The target is the sporulation and cell division protein SsgA.

Target sequence: MHRDHSPLRARSAPELVPSLLLDIDQLLDEFTRLPMRARFRFDPDMAAVVTVEFLADRGPSLFWHIGRELLYRGVSSMSGSADVRMWPTLPSERPTSWLLLESEEVEALFELPTGPLTQWLDATYRIVPAEREMDGLDWDGFLRELLDDAPGTPSE

Starting nanobody, numbered sequentially along its chain: QVQLQESGGGLVQAGGSLRLSCAASGRTLSTYIMAWFRQTPGKEREFVAAIFSSSGNTLYADSVKGRLTISRGNAKNTVSLQMNVLKPDDTAVYYCAAKVWSGSDAKNYWGQGTQVTVSS

Predicted complex (target, then binder):
Amino acid sequence: MHRDHSPLRARSAPELVPSLLLDIDQLLDEFTRLPMRARFRFDPDMAAVVTVEFLADRGPSLFWHIGRELLYRGVSSMSGSADVRMWPTLPSERPTSWLLLESEEVEALFELPTGPLTQWLDATYRIVPAEREMDGLDWDGFLRELLDDAPGTPSE
Amino acid sequence: QVQLQESGGGLVQAGGSLRLSCAASGRTLSTYIMAWFRQTPGKEREFVAAIFSSSGNTLYADSVKGRLTISRGNAKNTVSLQMNVLKPDDTAVYYCAAKVWSGSDAKNYWGQGTQVTVSS
Repeated sequence: MHRDHSPLRARSAPELVPSLLLDIDQLLDEFTRLPMRARFRFDPDMAAVVTVEFLADRGPSLFWHIGRELLYRGVSSMSGSADVRMWPTLPSERPTSWLLLESEEVEALFELPTGPLTQWLDATYRIVPAEREMDGLDWDGFLRELLDDAPGTPSE
Repeated sequence: QVQLQESGGGLVQAGGSLRLSCAASGRTLSTYIMAWFRQTPGKEREFVAAIFSSSGNTLYADSVKGRLTISRGNAKNTVSLQMNVLKPDDTAVYYCAAKVWSGSDAKNYWGQGTQVTVSS
């Protein structure tokens, strides 16, 4: 997935915080685990939300937008509500967390190793700290997008 | 599907207060921004305030800082706009809007608007 953009020389910052490719398991039932991978992407211009791509062996990948703070807290405690919940598994030498996705069309449970995820999230917070998440938003673009969908607003 | 409904508008004297509410019905979601806009006839809609669901972080237009406060409401998926020390210039239709990240999508929703009229 790529977004062309303007101003022309602005782009994502892949060298500052490269995407994380994480080996995970999907739990299909009590006895069946499907190993797979997930890619986590950080956009400093929308720092409060992480894009997670669940890489399918067959068919299209599933993309999910997940709050950055939700992920960070889910490493060590119950986090999220409704359609996205994350919480740690039992303590072990290789700490993991459960990630539960629920929508009308998807119900999926994943187990994620949290060591690499924590390191990656720490890197994102060094670029855009929690208290500056709203400072970095492209509010002009955000407002324009909302207004383009407003009733009676001509599309551009 | 998400539907937004504003309430709390009406007529108030200058210097007075109103509390607007916006309730989202439909599925409860974890990741969204709710925002207030306002519009006077013949002008473009103007941003007033926004709140991010997970962090509770807020953002205000400079014109309303200190007088208007956005907060989470008592009910789930509800936000409020407390409007104090109202001026005739605050007269407008106030719209609730939301950007909702649900699964692979990010969708925008608008309410129908509620009229606020501030008389001198």

Every structure and outcome here is computed, and none is measured.

## Mutant 1: T31N and L59P

Q: What do T31N in CDR1 and L59P in CDR2 do to the starting design?

A: Predicted binding is reduced. Asn31 adds a hydrogen bond to the target's His65 backbone, but binder Ser30 loses one to target Asp83. Pro59 keeps leucine's target partners, Met134 and Trp139, though proline may strain the backbone.

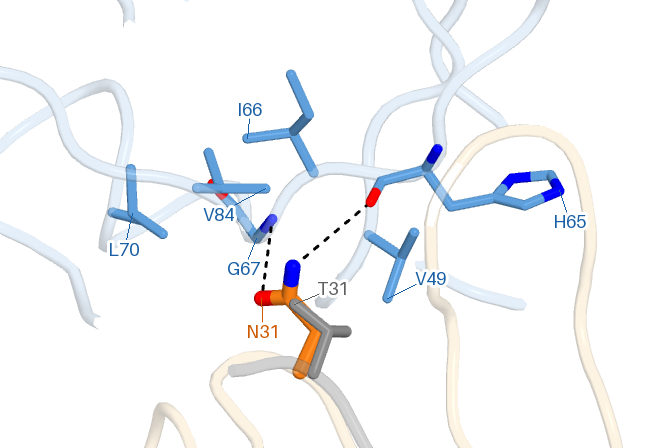
T31N near target Val49, His65 and Gly67, with the old side chain gray, the new one orange and target residues blue. Each close-up shows one of several predicted models, with close polar atoms joined by dashes; a bond that most other predictions lack is treated as absent in the text.

## Mutant 2: N57S and S104G

Q: How do two smaller residues fare, N57S in CDR2 and S104G in CDR3?

A: They bring a predicted gain and both enter the running best. Where Asn57 only grazes the target, Ser57 hydrogen-bonds to its Glu133 and Ala130 backbone and rests against Met134, suggesting a closer fit. Gly104 gives up packing against target Phe63 but keeps their backbone hydrogen bond.

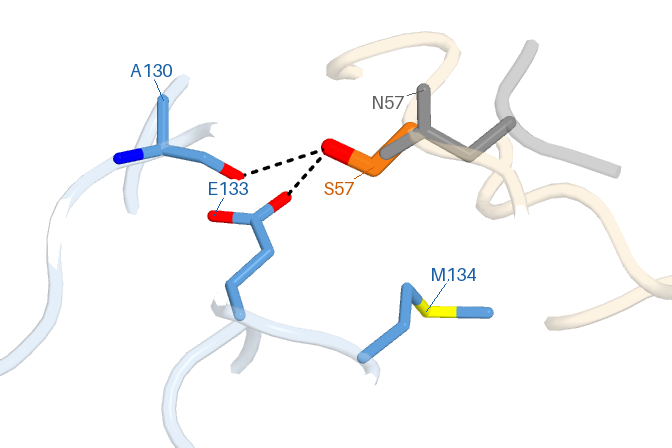
N57S beside target Ala130, Glu133 and Met134.

## Mutant 3: G103T

Q: What happens when G103T adds a side chain in CDR3?

A: The replacement is predicted to be damaging. Thr103 leans on target Trp64 but loses glycine's backbone hydrogen bond to target His65, which pairs with binder Ser102 instead. The branched side chain probably shifts the loop.

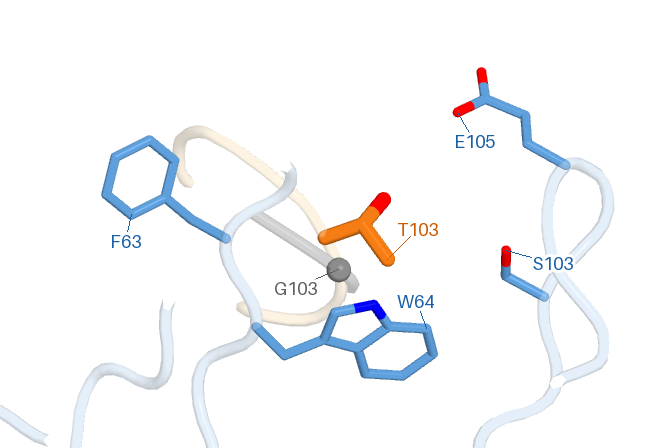
G103T near target Phe63 and Trp64.

## Mutant 4: F52D and N108D

Q: What about two acidic replacements, F52D in CDR2 and N108D in CDR3?

A: Predicted binding is improved, and both join the running best. Position 52 trades target Ala48, Val49, Gly67 and Met134 for Glu133, while position 108 trades target Leu146 and Asp149 for Phe142. Each aspartate lies near a target glutamate, so charge does not explain the gain. New nonpolar contacts may contribute: binder Ile33 meets target Met134, and binder Ala97 meets target Phe142.

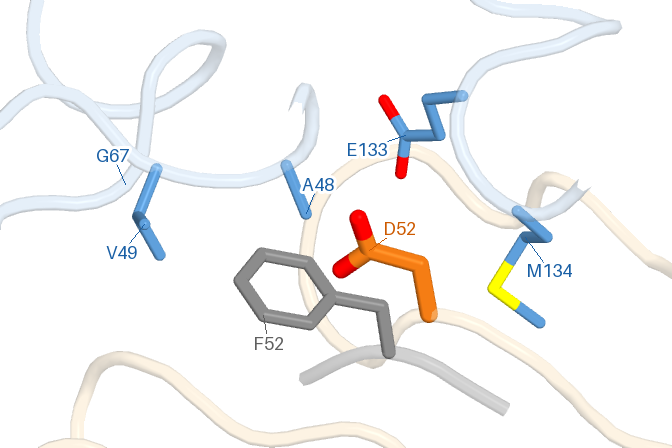
F52D among target Ala48, Val49, Glu133 and Met134.

## Mutant 5: W101Y and G103N

Q: How does CDR3 respond to W101Y with G103N?

A: The result is a predicted loss. Tyr101 retains tryptophan's contacts with target Met46, Val49 and His65. Asn103, like threonine before it, touches target Trp64 and cedes the His65 backbone bond to binder Ser102, making it the likelier cause.

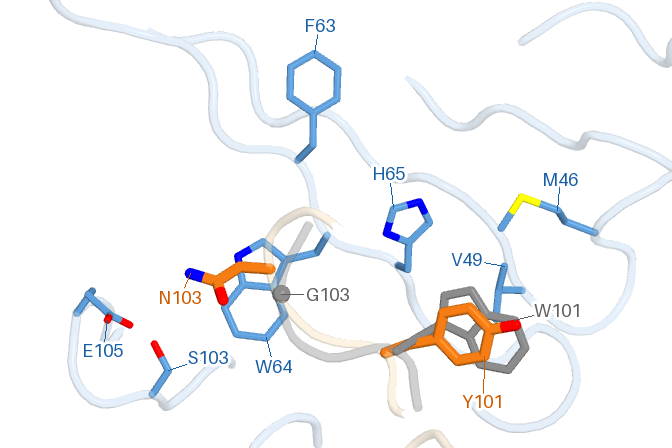
W101Y and G103N with target Met46, Val49, Trp64 and His65.

## Mutant 6: S54T and S57R

Q: What follows from enlarging two CDR2 serines through S54T and S57R?

A: Predicted binding is greatly reduced. Thr54 engages target Glu69, Leu70 and Arg73, which serine hardly reaches. Arg57 keeps the hydrogen bond to target Ala130 but loses contact with Glu133 despite their opposite charges, perhaps because it is too long.

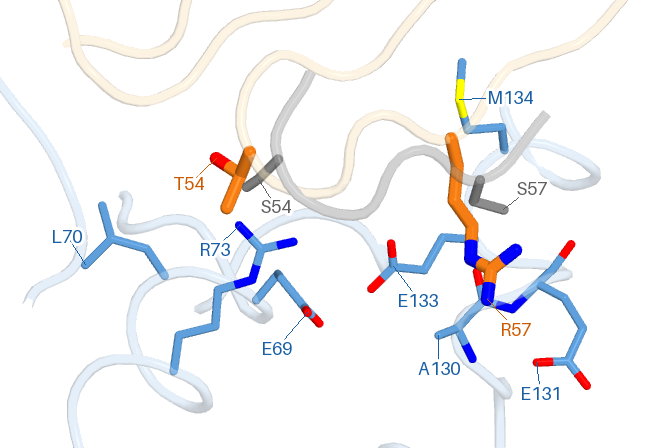
S54T and S57R near target Glu69, Arg73, Ala130 and Glu133.

## Mutant 7: S57K and G104S

Q: How does S57K perform alongside the reversion G104S?

A: This pair is predicted to be damaging. Lys57 touches target Ala130 but loses the hydrogen bond there and the contact with Glu133. Ser104 lies against target Phe63 without glycine's backbone bonds to Phe63 and His65. Either replacement could be responsible.

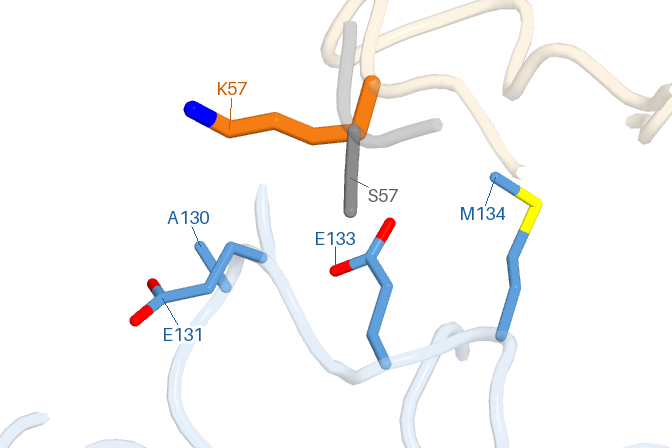
S57K beside target Ala130 and Glu133.

## Mutant 8: S30H and K99D

Q: What comes of S30H in CDR1 with the CDR3 charge reversal K99D?

A: A large predicted loss follows. In the running best, Ser30 hydrogen-bonds to target Asp83 and Lys99 lies against target Phe142. The mutant cannot be placed reliably on the target, so its contacts are unknown, though another acid may suit this acidic surface poorly.

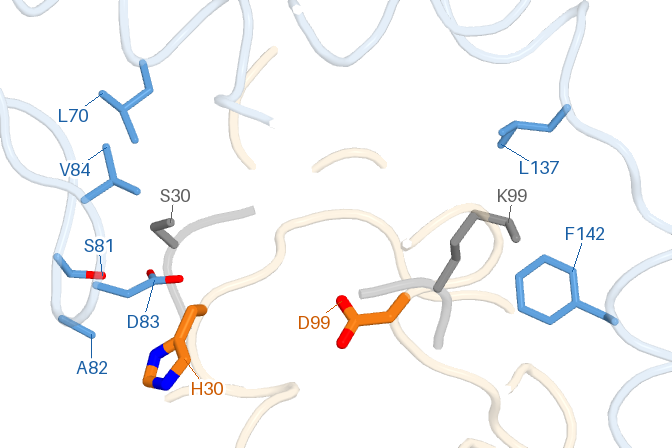
S30H and K99D, overlaid on the earlier design's pose, near target Asp83 and Phe142.

## Mutant 9: I33F and D52Y

Q: What do the aromatic replacements I33F in CDR1 and D52Y in CDR2 bring?

A: They are predicted to be strongly damaging. Position 33 leaves target Met134 for Leu137 and Trp139, and position 52 leaves target Glu133 for Ala48. Binder Ser55 and Ser57 also lose packing, which suggests that the rings displace CDR2.

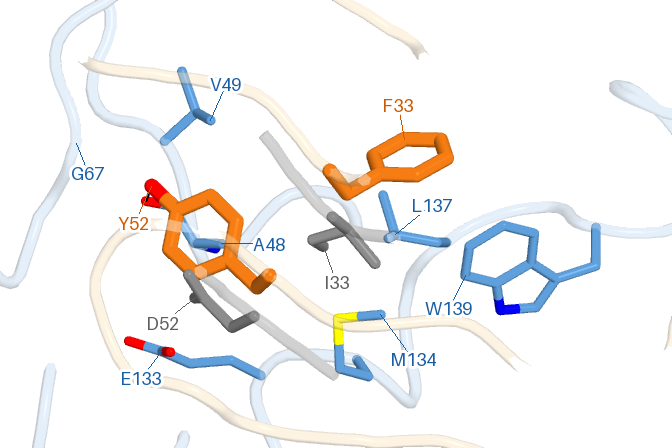
I33F and D52Y among target Ala48, Met134, Leu137 and Trp139.

## Mutant 10: S55D and D108P

Q: Where do S55D in CDR2 and D108P in CDR3 lead?

A: Predicted binding is sharply reduced. Ser55 hydrogen-bonds to target Glu133, whereas Asp55 loses that bond and probably repels the glutamate. Pro108 moves from target Phe142 to Glu145 and Leu146, and binder Trp110 loses Phe142 too.

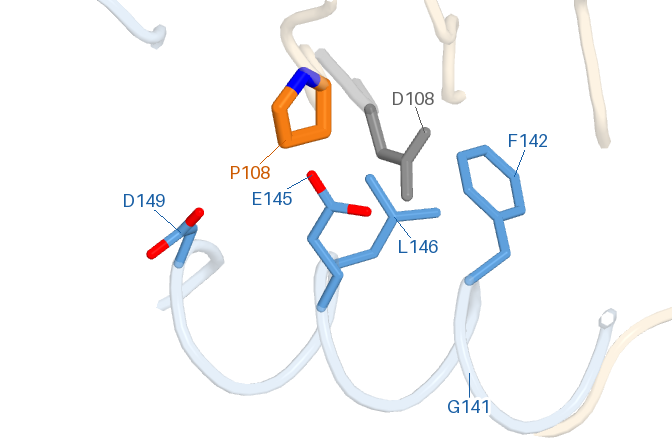
D108P beside target Phe142, Glu145 and Leu146.

## Mutant 11: D108E

Q: Does lengthening the acid with D108E matter?

A: It is predicted to be tolerated, and the running best keeps Asp108. Glutamate retains target Phe142 and also reaches Leu146, but remains near the like charge of Glu145. The added contact brings no evident benefit.

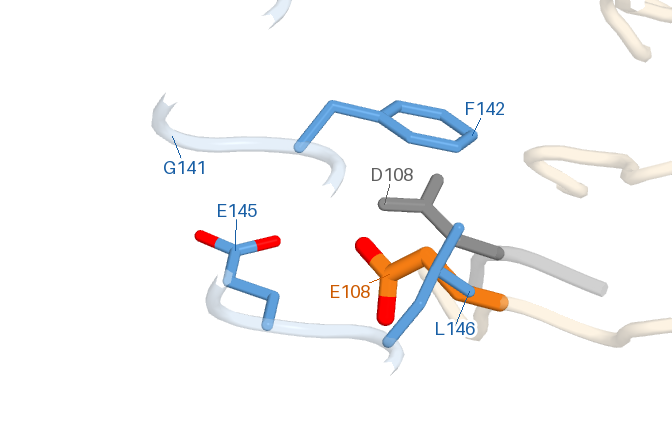
D108E near target Phe142, Glu145 and Leu146.

## Mutant 12: L29I and S57A

Q: What is the effect of L29I in CDR1 with S57A?

A: Predicted binding is essentially unchanged, and neither is kept. Both residues at position 29 merely skim the target's Ser81 to Asp83 loop. Ala57 loses the bond to target Ala130 yet stays against Glu133, so small size may matter more than the hydroxyl.

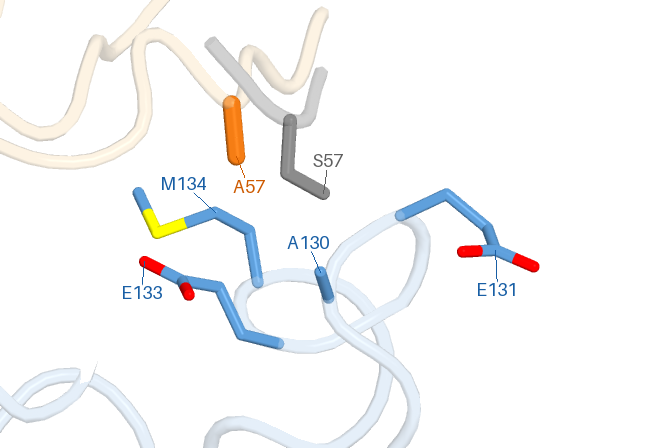
S57A beside target Ala130 and Glu133.

## Mutant 13: A50V and S54A

Q: How does a more hydrophobic CDR2, with A50V and S54A, fare?

A: It suffers a large predicted loss. Val50 touches target Met134 and Trp139 as alanine does, while Ala54 has no stable partner. Binder Ile33, Arg45 and Ala97 lose contacts, although others appear. Valine's bulk may alter how the nanobody sits.

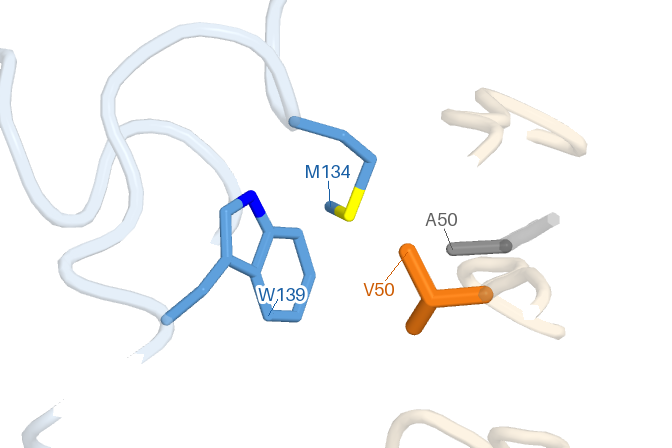
A50V against target Met134 and Trp139.

## Mutant 14: R27G and S55F

Q: What happens with R27G in CDR1 and S55F in CDR2?

A: Predicted binding is reduced. Gly27 forfeits only a faint contact with target Ser103. Phe55 reaches target Tyr125 and Ala130 but cannot make serine's hydrogen bond to Glu133. Binder Ser30 also loses its bonds to target Asp83, and these losses may outweigh the new packing.

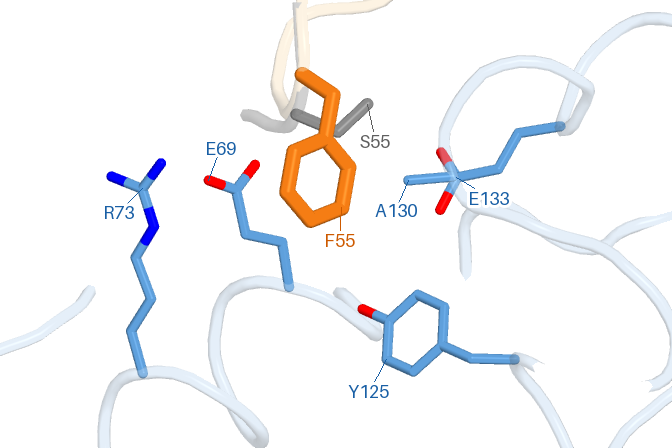
S55F among target Glu69, Tyr125, Ala130 and Glu133.

## Mutant 15: D52P and S102K

Q: What if D52P removes an acid while S102K adds a base in CDR3?

A: The combination gives a predicted loss. Pro52 swaps target Glu133 for Met134, and Lys102 forms no salt bridge with target Asp83, remaining as marginal as serine. Binder Ser30 loses its backbone bond to Asp83, which may contribute.

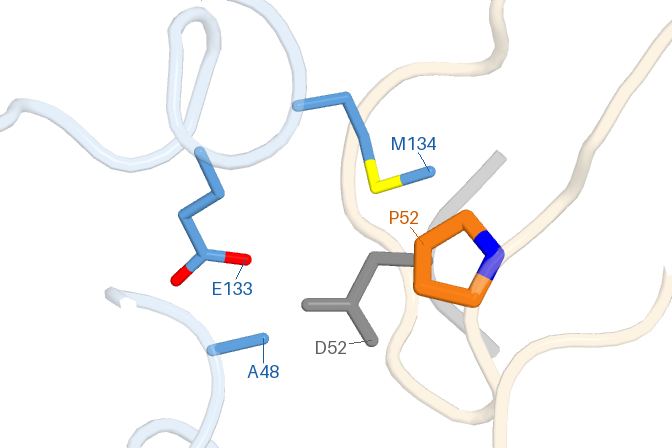
D52P near target Ala48, Glu133 and Met134.

## Mutant 16: G103I

Q: How does the hydrophobic replacement G103I do alone?

A: It is predicted to be damaging. Ile103 contacts target Trp64 and Val106, but the backbone bond with target His65 again passes to binder Ser102. Extra packing apparently cannot make up for the altered pairing.

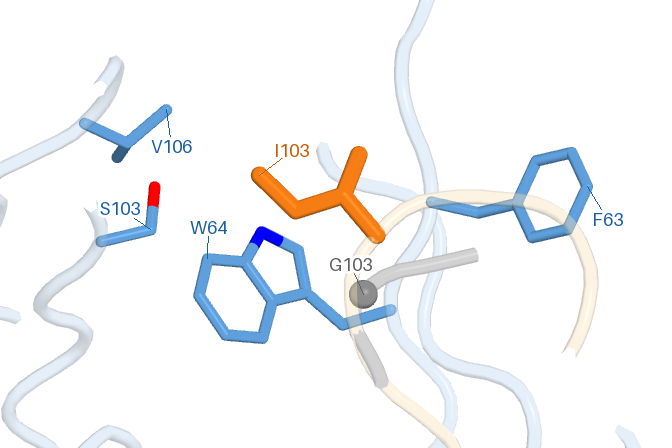
G103I near target Trp64 and Val106.

## Mutant 17: S102Y

Q: What does an aromatic ring do next door, with S102Y?

A: It is predicted to be advantageous and enters the running best. Serine only brushes target Asp83, whereas tyrosine settles against target Asp83 and Ser103 and hydrogen-bonds to the Glu104 backbone. Its length and polar tip seem suited to bridging these two target loops.

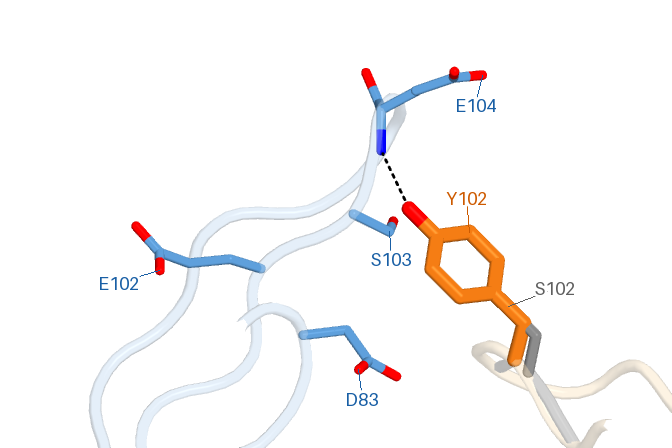
S102Y beside target Asp83, Ser103 and Glu104.

## What SsgA wants from a binder

The overall best is mutant 17, carrying F52D, N57S, S102Y, S104G and N108D. It shows a large predicted gain over the start, with a confidently modelled interface.

Final sequence: QVQLQESGGGLVQAGGSLRLSCAASGRTLSTYIMAWFRQTPGKEREFVAAIDSSSGSTLYADSVKGRLTISRGNAKNTVSLQMNVLKPDDTAVYYCAAKVWYGGDAKDYWGQGTQVTVSS

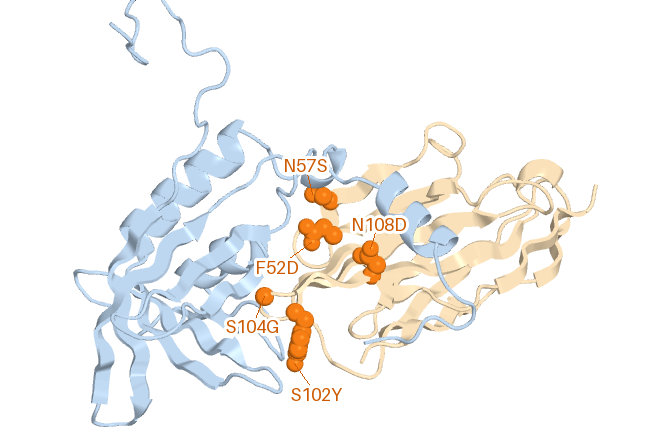
The final complex, with the target pale blue, the binder pale orange and side chains that differ from the start as orange spheres.

The predictions favor a hydrophobic binder face, with Ile33, Phe37, Phe47, Ala50, Leu59 and Trp110 covering target Met134, Trp139, Phe142, Leu143 and Leu146. In CDR3, they favor aromatic Trp101 and Tyr102 followed by Gly103 and Gly104, whose backbones bond to target His65. Single replacements directly support Tyr102 and Gly103, while most other preferences are inferred from pairs.

Small residues suit the acidic patches: binder Ser30 at target Asp83, and binder Ser55 plus serine or alanine at 57 beside target Glu133. Binder Asp52 accompanies a predicted gain despite its charge, and position 108 accepts either acid.

The predictions argue against adding a side chain at binder position 103, long basic residues at 57, extra bulk at 33 or 50, and aspartate at 55 or 99.